The target is a phage tail assembly chaperone from Anaerobutyricum hallii, possibly a single domain of it.

Target (residues written without a prefix): MNLVEKLLSIDKTTLTEEITEKYESCNMKKWTGDGTIIIRRIRDRKKTDIQSMCLDFNKGKYNGQLFESKLMTLVEGIVQPSLKDESLIEHFGAGDPMGLAELLFNGEIDDIADAIEEVGKKENIEETVKN

Starting antibody Fv (heavy chain H: and light chain L:, each numbered sequentially): VH: QVQLQESGPGLVAPSQSLSITCTVSGFSLSSYRMNWVRQPPGKGLEWLGMILVNGEAYYNSALKSRLSISKDNSKSQVFLKMNSLHTDDTARYYCARLTFFDENYWGQGTTVTVSS VL: DIVLTQSPASLSASVGETVTITCRASGNIGYRLAWYQQKQGKSPQLLVYYVFLLADGVPSRFSGSGSGTQYSLKINSLQPDDFGSYYCQHLDLISTFGGGTKLEIK

In silico complex, binder last:
């Protein structure tokens, strides 16, 4: 059965399922005793929009906006704990979800952002190598 | 699943008080702040105020002397009270769960007419 | 309180045209700006949050931009379903809406 025929047999809702995995956070382990968080693949359009934050603010000035784009990557890419949880935002005085990401994950922001970027890619590579 | 429903008096006389109840389901008021917004006929949206998860409330500065927002988490209800009504307080009143994100829910609104 | 000044207050455009609605803030609001569409007799619906990010299900012909005090909503290739009113909103402890833009399609 060719790829077109395989695609015709799947439902549209399958295409919209979230792809998630576990990630072990040093900060969460330290604070709560349970380091496991749930991260997800961000859809390519949203990922591109987040990356464009570096370009939109000061035509040709990039250094400050890169950090904000990483914080937004955590906000959109972490499923659990939700950085959108307003009780957490209020409890820590974070101001907004990006502030909460910075407070909770200081020291691992780059590592988590990289992990979010890589969600699901290893399984796809193995499948594409096979016939 | 998330539902918000406003219930209000419909018609109120000038100088009296307005009380509207927003009943929510599908989420907990212990996890989300809640907003009140109104829209006079043929006019734009006006934010009235917000109640935080912890119960502290913030108000539109132009109206704050007349507004009170409270909630009862156990009943899943948020309350709006507005004193000293004028005819230009005639509007559709919405409760809304407005977040910094794409999870944004509005009630259908309830129309309040302030008239003798 | 932050004041949001929207322009234009109303406009008419034909299907297939591109329109831009602007929102000017009285002070720096960072990323805390959203855009809503409201159709006649309906509750507002979120189009854009954090200045740039499309809400789920919103067509890619909508886009948000801006920084500091100056923000825009652009609608490429207008469709009949796009007519209605559009509002910007600043979200903080004290929030505000812009005055609105009524878009009529000819």
């Amino acid at each position: 059965m060719n790829l077109v025929e395989k695609l015709l047999s799947i439902d549209k809702t399958t295409l919209t399922e979230e792809i998630t995995e576990k990630y072990e956070s040093c900060n969460m382990k330290k604070w709560t005793g349970d380091g496991t968080i749930i991260i997800r693949r961000i859809r390519d359009r949203k990922k591109t929009d987040i990356q464009s934050m570096c370009l939109d603010f000061n035509k040709g000035k990039y250094n400050g906006q890169l950090f904000e784009s990483k914080l937004m990557t955590l906000v959109e890419g972490i499923v659990q704990p939700s950085l959108k949880d307003e009780s957490l935002i209020e409890h820590f005085g974070a101001g907004d979800p990006m502030g909460l990401a910075e407070l909770l994950f200081n020291g691992e922001i780059d590592d988590i952002a990289d992990a979010i970027e890589e969600v699901g890619k290893k399984e796809n590579i193995e499948e594409t190598v096979k016939n | 699943q998330v539902q918000l429903q406003e219930s209000g008096p419909g018609l109120v006389a000038p100088s009296q008080s307005l009380s509207i109840t927003c009943t929510v389901s599908g989420f907990s008021l212990s996890s989300y702040r809640m907003n009140w917004v109104r829209q006079p006929p043929g006019k734009g949206l006006e934010w009235l105020g917000m109640i935080l998860v912890n119960g502290e409330a913030y108000y539109n500065s132009a109206l704050k002397s007349r507004l009170s927002i409270s909630k009862d988490n156990s009943k899943s209800q948020v309350f709006l009270k507005m004193n000293s009504l004028h005819t230009d307080d005639t509007a559709r009143y919405y409760c809304a769960r407005l977040t910094f994100f794409d999870e944004n829910y509005w009630g259908q609104g309830t129309t309040v007419t302030v008239s003798s | 309180d932050i004041v949001l000044t929207q322009s234009p207050a109303s406009l008419s455009a034909s299907v297939g045209e591109t329109v831009t609605i602007t929102c000017r803030a009285s002070g720096n609001i960072g990323y805390r700006l959203a855009w809503y569409q409201q159709k006649q007799g309906k509750s507002p619906q979120l189009l854009v949050y954090y200045v740039f990010l499309l809400a789920d299900g919103v067509p890619s012909r909508f886009s948000g931009s801006g920084s500091g005090t100056q923000y825009s909503l652009k609608i490429n290739s207008l469709q009949p379903d796009d007519f209605g009113s559009y509002y910007c909103q600043h979200l903080d402890l004290i929030s505000t809406f812009g005055g609105g833009t009524k878009l009529e399609i000819k």

Every structure and every change in binding here is a computed prediction, not a measurement.

## Trial 1: H:F100R

H:F100R likely disfavors complex formation, and by a large margin. H:Phe100, in CDR-H3, rests its ring against Asp96 and Pro97, where a target loop runs into a helix. Arginine still lies against Asp96 and adds a hydrogen bond to the backbone of Gly95, but it gives up Pro97. Elsewhere, H:Arg33 loses its backbone hydrogen bond to Glu86, and L:Arg32 no longer fits closely against Asp96.

Proline offers a nonpolar face that pairs well with an aromatic ring, and a flexible, charged chain is probably a poor substitute. The starting design remains the running best.

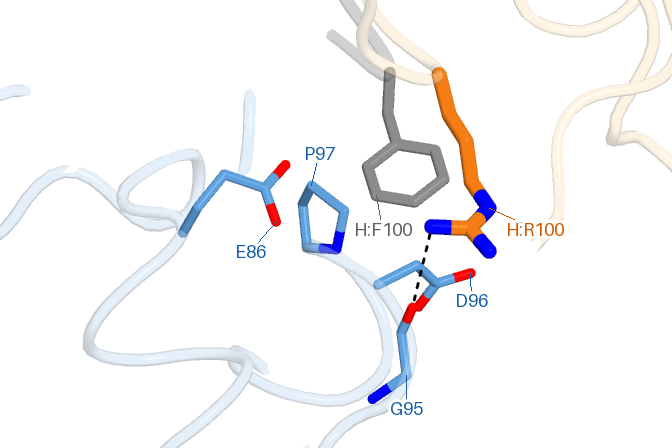
H:F100R with target residues Glu86, Gly95, Asp96 and Pro97, showing the old side chain in gray, the new one in orange and the target's residues in blue. Only one of the repeated predictions is pictured each time, with dashes for its possible hydrogen bonds; the text counts only contacts that most of the models share.

## Trial 2: L:L54E

The predicted outcome of L:L54E for engagement of the target is essentially no change. L:Leu54, in CDR-L2, only grazes Arg45, Lys46 and Asp49 on a target helix. With glutamate there, the position makes a backbone hydrogen bond to Asp49, but it also brings a negative charge close to that aspartate. The bond and the repulsion may roughly cancel. The swap is not kept.

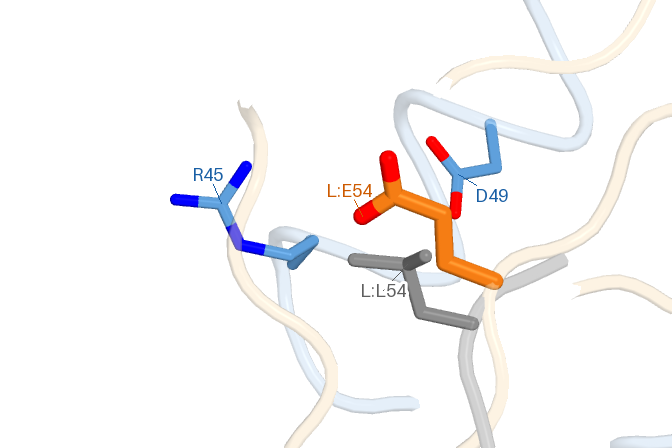
L:L54E beside target residues Arg45 and Asp49.

## Trial 3: H:Y32F

With H:Y32F, predicted binding holds steady versus the running best. H:Tyr32, in CDR-H1, has only a glancing contact with Glu86. Phenylalanine, the same ring without the hydroxyl, brushes Glu86 and Lys84 just as lightly. The hydroxyl makes no bond to the target, which is presumably why removing it costs so little. Tyrosine stays.

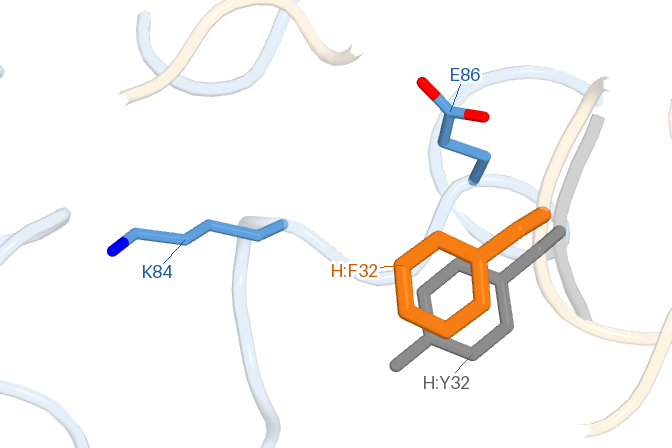
H:Y32F beside target residues Lys84 and Glu86.

## Trial 4: L:L53M

L:L53M likely favors complex formation. L:Leu53, in CDR-L2, sits against Asp49, Ile50 and Met72, all on target helices. Methionine keeps these partners and also reaches Lys46, while the neighboring L:Leu54 gains a backbone hydrogen bond to Asp49.

Methionine is nonpolar like leucine, but unbranched, longer and more flexible. It can plausibly follow the surface of Ile50 and Met72 while extending along the hydrocarbon part of the lysine, letting the loop settle against the helix. This design becomes the running best.

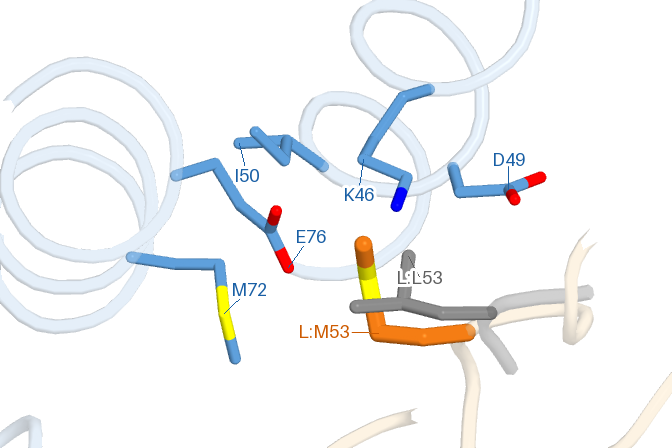
L:L53M among target residues Lys46, Asp49, Ile50, Met72 and Glu76.

## Trial 5: L:L54S

For engagement of the target, the computed outcome of L:L54S is an improvement. Leucine and serine make the same backbone hydrogen bond to Asp49, and the only new contact is elsewhere, where L:Tyr50 comes to rest against the target's Met53.

The contacts at the swapped position do not explain the gain. One possibility is that a polar side chain able to donate a hydrogen bond suits the charged surroundings of Arg45 and Asp49 better than leucine does. Serine joins L:Met53 in the running best.

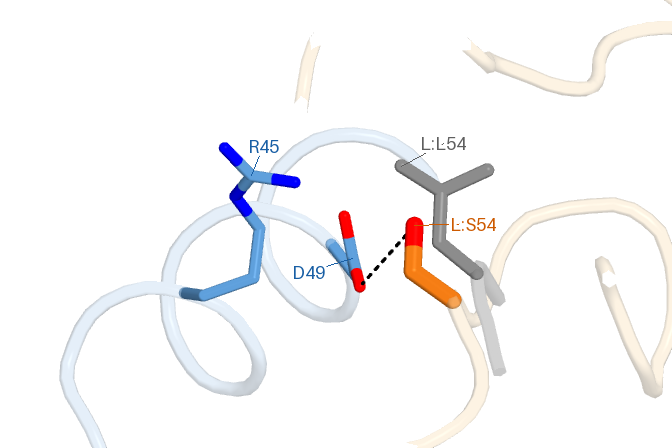
L:L54S beside target residues Arg45 and Asp49.

## Trial 6: H:Y32H

With H:Y32H, modelled binding improves over the running best. In the current design H:Tyr32 skims Lys84 and Glu86, and the smaller, more polar histidine skims only Glu86. The larger changes are at other positions. H:Arg33 settles against Glu90, while L:Tyr31 gains a hydrogen bond to Gln65 and a close fit with Glu68. In exchange, H:Ser31 loses its backbone hydrogen bond with Glu86, H:Arg33 loses its salt bridge to that glutamate, and H:Val53 leaves Ser87.

Histidine's own contacts do not account for the result. It may act indirectly, by slightly altering how the antibody sits on the target. The swap is carried forward into the running best.

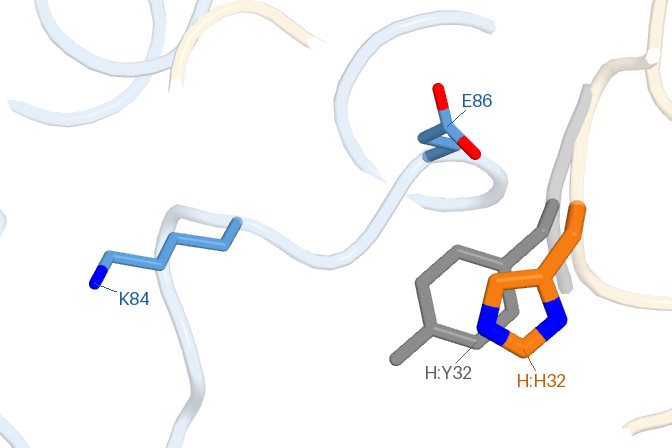
H:Y32H beside target residues Lys84 and Glu86.

## Trial 7: H:V53K

H:V53K is predicted to disfavor complex formation strongly. H:Val53, in CDR-H2, nestles against Glu86 and Glu90, a helical turn apart, and makes a backbone hydrogen bond to Glu90. Lysine trades all of this for a hydrogen bond to Ser87 and forms no salt bridge with either glutamate. H:Asn54 also loses its backbone bond to Glu90, H:Arg33 loses its close fit with that residue, and H:Phe101 comes away from Pro97.

Nearby acids do not guarantee that a positive charge will help. The compact valine probably lets the loop backbone approach Glu90 in a way that the long lysine does not. Valine stays.

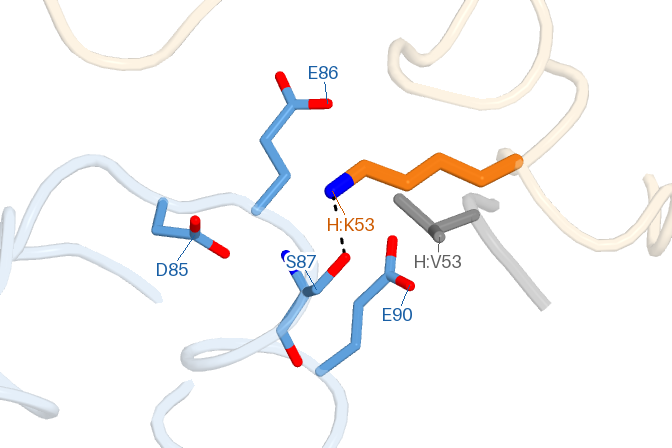
H:V53K with target residues Asp85, Glu86, Ser87 and Glu90.

## Trial 8: H:F100Y

The expected outcome of H:F100Y for target engagement is no real change. Tyrosine preserves the contacts of H:Phe100 with Asp96 and Pro97, and it also lies against Gly95 and hydrogen bonds to its backbone. Nearby, H:Asp102 gains a salt bridge with Lys84 but comes close to the like charge of Glu76.

Compare arginine in trial 1, which also bonds to Gly95 yet fares far worse. Together the variants suggest that the ring against Pro97 matters more than the added hydrogen bond. The running best keeps phenylalanine.

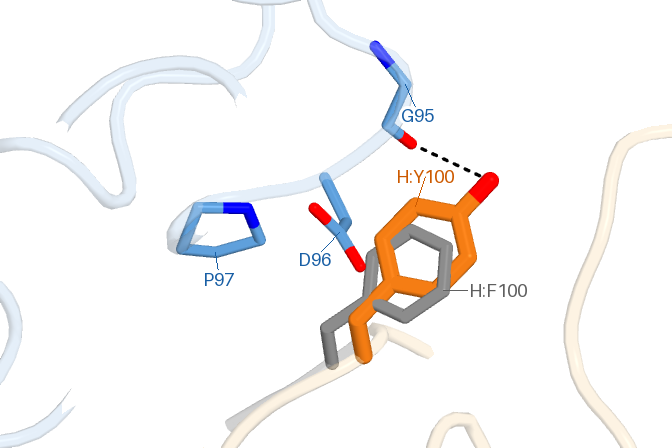
H:F100Y with target residues Gly95, Asp96 and Pro97.

## Trial 9: L:Y49R

With L:Y49R, predicted binding deteriorates versus the running best. L:Tyr49, a framework residue just before CDR-L2, hydrogen bonds to both Lys46 and Glu76. Arginine forms a salt bridge with Glu76 but puts its positive charge near Lys46. The heavy chain's contacts shift too. H:Ser31 and H:Arg33 recover their lost bonds to Glu86, and H:Val53 returns to Ser87. However, H:Arg33 loosens against Glu90, and H:Phe100 lifts off Asp96 and Pro97.

A neutral hydroxyl can both donate and accept hydrogen bonds, so it can serve oppositely charged partners. Arginine appears to satisfy one at the expense of the other, and it is not kept.

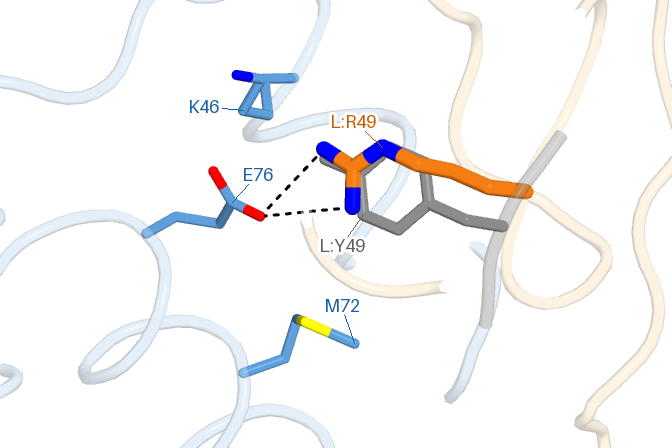
L:Y49R among target residues Lys46, Met72 and Glu76.

## Trial 10: L:Y31F

L:Y31F likely leaves complex formation unaffected. L:Tyr31, in CDR-L1, lies against the target's Met53, Gln65, Glu68 and Met98 and hydrogen bonds to Gln65. Phenylalanine loses that bond and the contact with Met98 but keeps the rest. The ring seems to do most of the work, perhaps because water can replace the hydroxyl as a partner for Gln65. The running best is unchanged.

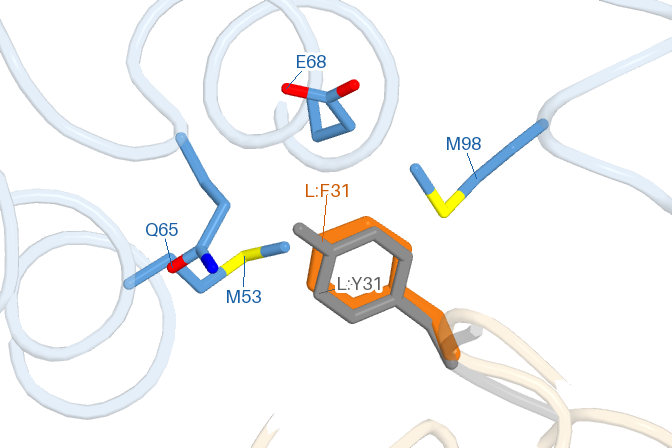
L:Y31F among target residues Met53, Gln65, Glu68 and Met98.

## Trial 11: H:N54S

The modelled outcome of H:N54S for engagement of the target is no appreciable change. H:Asn54, in CDR-H2, bonds to Glu90 through its backbone, and serine does the same. A main-chain bond can survive a swap as long as the loop holds its shape, which either small polar residue seems to allow. Asparagine stays.

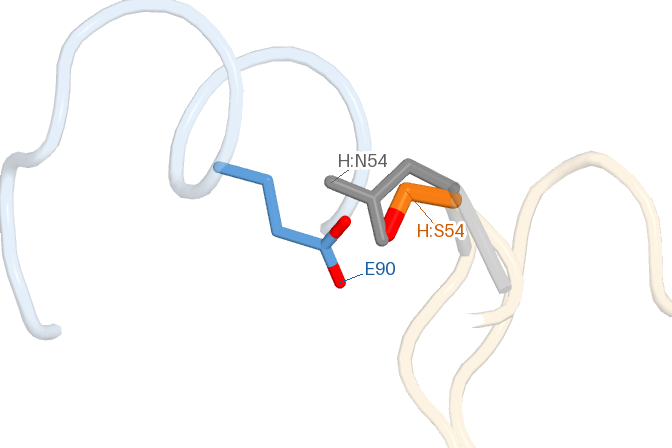
H:N54S beside target residue Glu90.

## Trial 12: L:S54R

With L:S54R, computed binding stays level with the running best. In the current design, L:Ser54 hydrogen bonds to Arg45 in addition to its backbone bond with Asp49. Arginine keeps the backbone bond, lies along both residues and adds a salt bridge to Asp49. It also replaces the hydrogen bond to Arg45 with a close approach of like charges.

As with glutamate in trial 2, gain and penalty may offset each other. The position evidently has room for a long side chain, but either charge meets a repelling neighbor. Serine is retained.

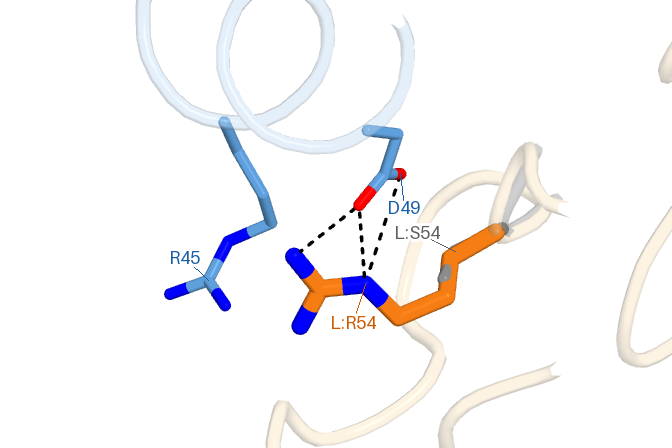
L:S54R beside target residues Arg45 and Asp49.

## Trial 13: L:Y49E

L:Y49E likely disfavors complex formation. Where L:Tyr49 links Lys46 and Glu76, glutamate makes no lasting contact with the target. H:Asp102 loses its salt bridge to Lys46, L:Tyr50 leaves Pro97, and H:Arg33 loosens against Glu90. New contacts from H:Phe101 to Met72 and Val75, and a salt bridge from H:Arg33 to Glu86, do not make up the difference.

Glutamate is shorter than tyrosine and may be repelled by Glu76. Since both charges fare worse here, the site appears to prefer tyrosine's reach and neutral hydroxyl. Tyrosine stays.

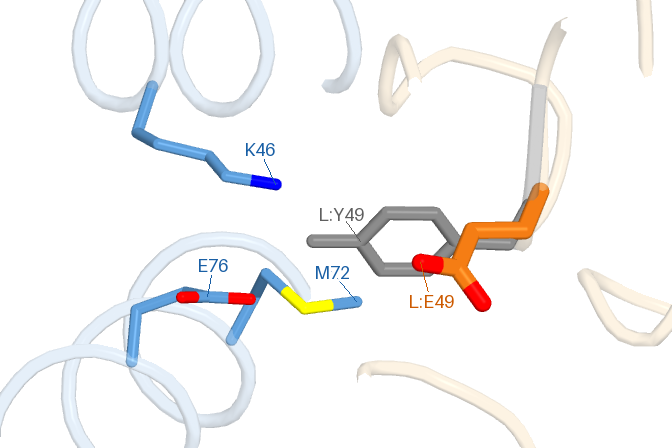
L:Y49E among target residues Lys46, Met72 and Glu76.

## Trial 14: L:S54T

For target engagement, L:S54T is predicted to bring no change. Threonine reproduces the hydrogen bond of L:Ser54 to Arg45 and its backbone bond to Asp49, and it adds a further hydrogen bond to Asp49. The two hydroxyl side chains seem interchangeable. The extra bond may earn little because these polar groups must shed water to form it. The running best keeps serine.

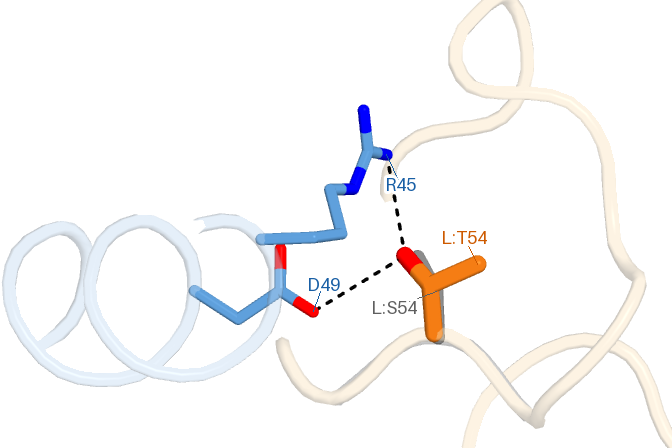
L:S54T beside target residues Arg45 and Asp49.

## Trial 15: H:F101L

With H:F101L, expected binding holds steady versus the running best. H:Phe101, in CDR-H3, sits against Lys84 and Pro97. Leucine keeps both and also meets Val75. Elsewhere, L:Ser54 gains a backbone hydrogen bond to Lys46, while H:Arg33 loses its close fit with Glu90. Nonpolar bulk appears sufficient here, with no need for an aromatic ring. The swap is not kept.

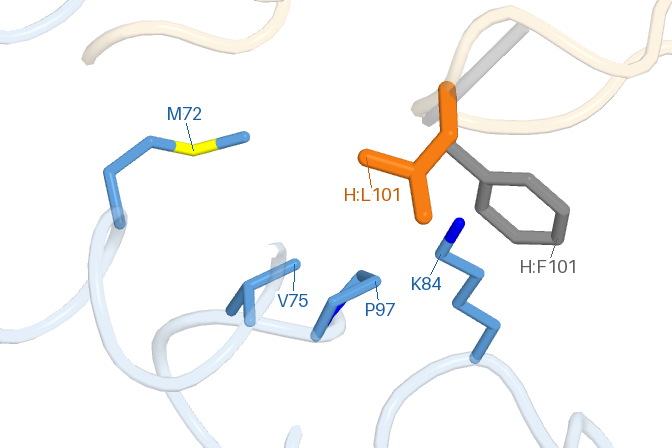
H:F101L among target residues Met72, Val75, Lys84 and Pro97.

## The final design

The best design overall is the one from trial 6, carrying L:L53M, L:L54S and H:Y32H. It is predicted to bind far better than the starting antibody, and its interface is modelled with confidence.

Final sequence: VH: QVQLQESGPGLVAPSQSLSITCTVSGFSLSSHRMNWVRQPPGKGLEWLGMILVNGEAYYNSALKSRLSISKDNSKSQVFLKMNSLHTDDTARYYCARLTFFDENYWGQGTTVTVSS VL: DIVLTQSPASLSASVGETVTITCRASGNIGYRLAWYQQKQGKSPQLLVYYVFMSADGVPSRFSGSGSGTQYSLKINSLQPDDFGSYYCQHLDLISTFGGGTKLEIK

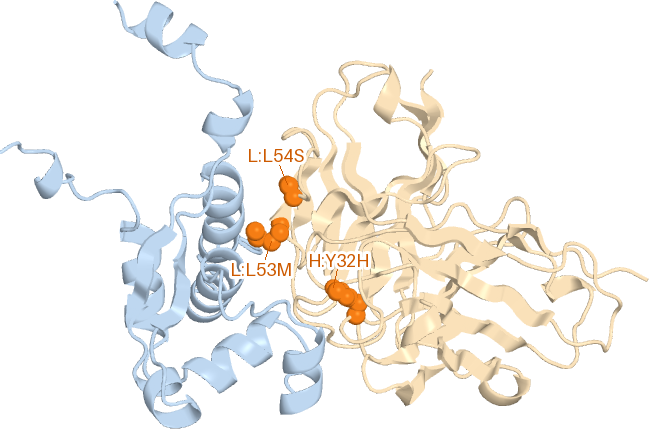
The whole final complex, with the target in pale blue, the binder in pale orange and the side chains that differ from the start as orange spheres.

## What the predictions favor

Against the helices bearing Lys46, Asp49, Ile50, Met72 and Glu76, the predictions favor a flexible nonpolar methionine at L:53 and a tyrosine at L:49 that bonds to both Lys46 and Glu76. At L:54, beside Arg45 and Asp49, serine does better than leucine, and threonine or arginine does about as well as serine.

Around Pro97, they favor an aromatic ring at H:100 and nonpolar bulk, either phenylalanine or leucine, at H:101. The ring at L:31, near Gln65 and Glu68, works with or without its hydroxyl.

At Glu86 and Glu90, they favor a compact valine at H:53, with the CDR-H2 backbone bonded to Glu90 and either asparagine or serine at H:54. Histidine is preferred at H:32, though it hardly meets the target. H:Arg33, L:Arg32 and H:Asp102 form salt bridges to Glu90, Asp96 and Lys46 respectively, but no trial varies them.

The swaps to avoid put charge where a neutral residue already fits: arginine at H:100, lysine at H:53, and arginine or glutamate at L:49. Although this target surface is rich in charged residues, the predictions favor close fit and neutral hydrogen bonding over added charge.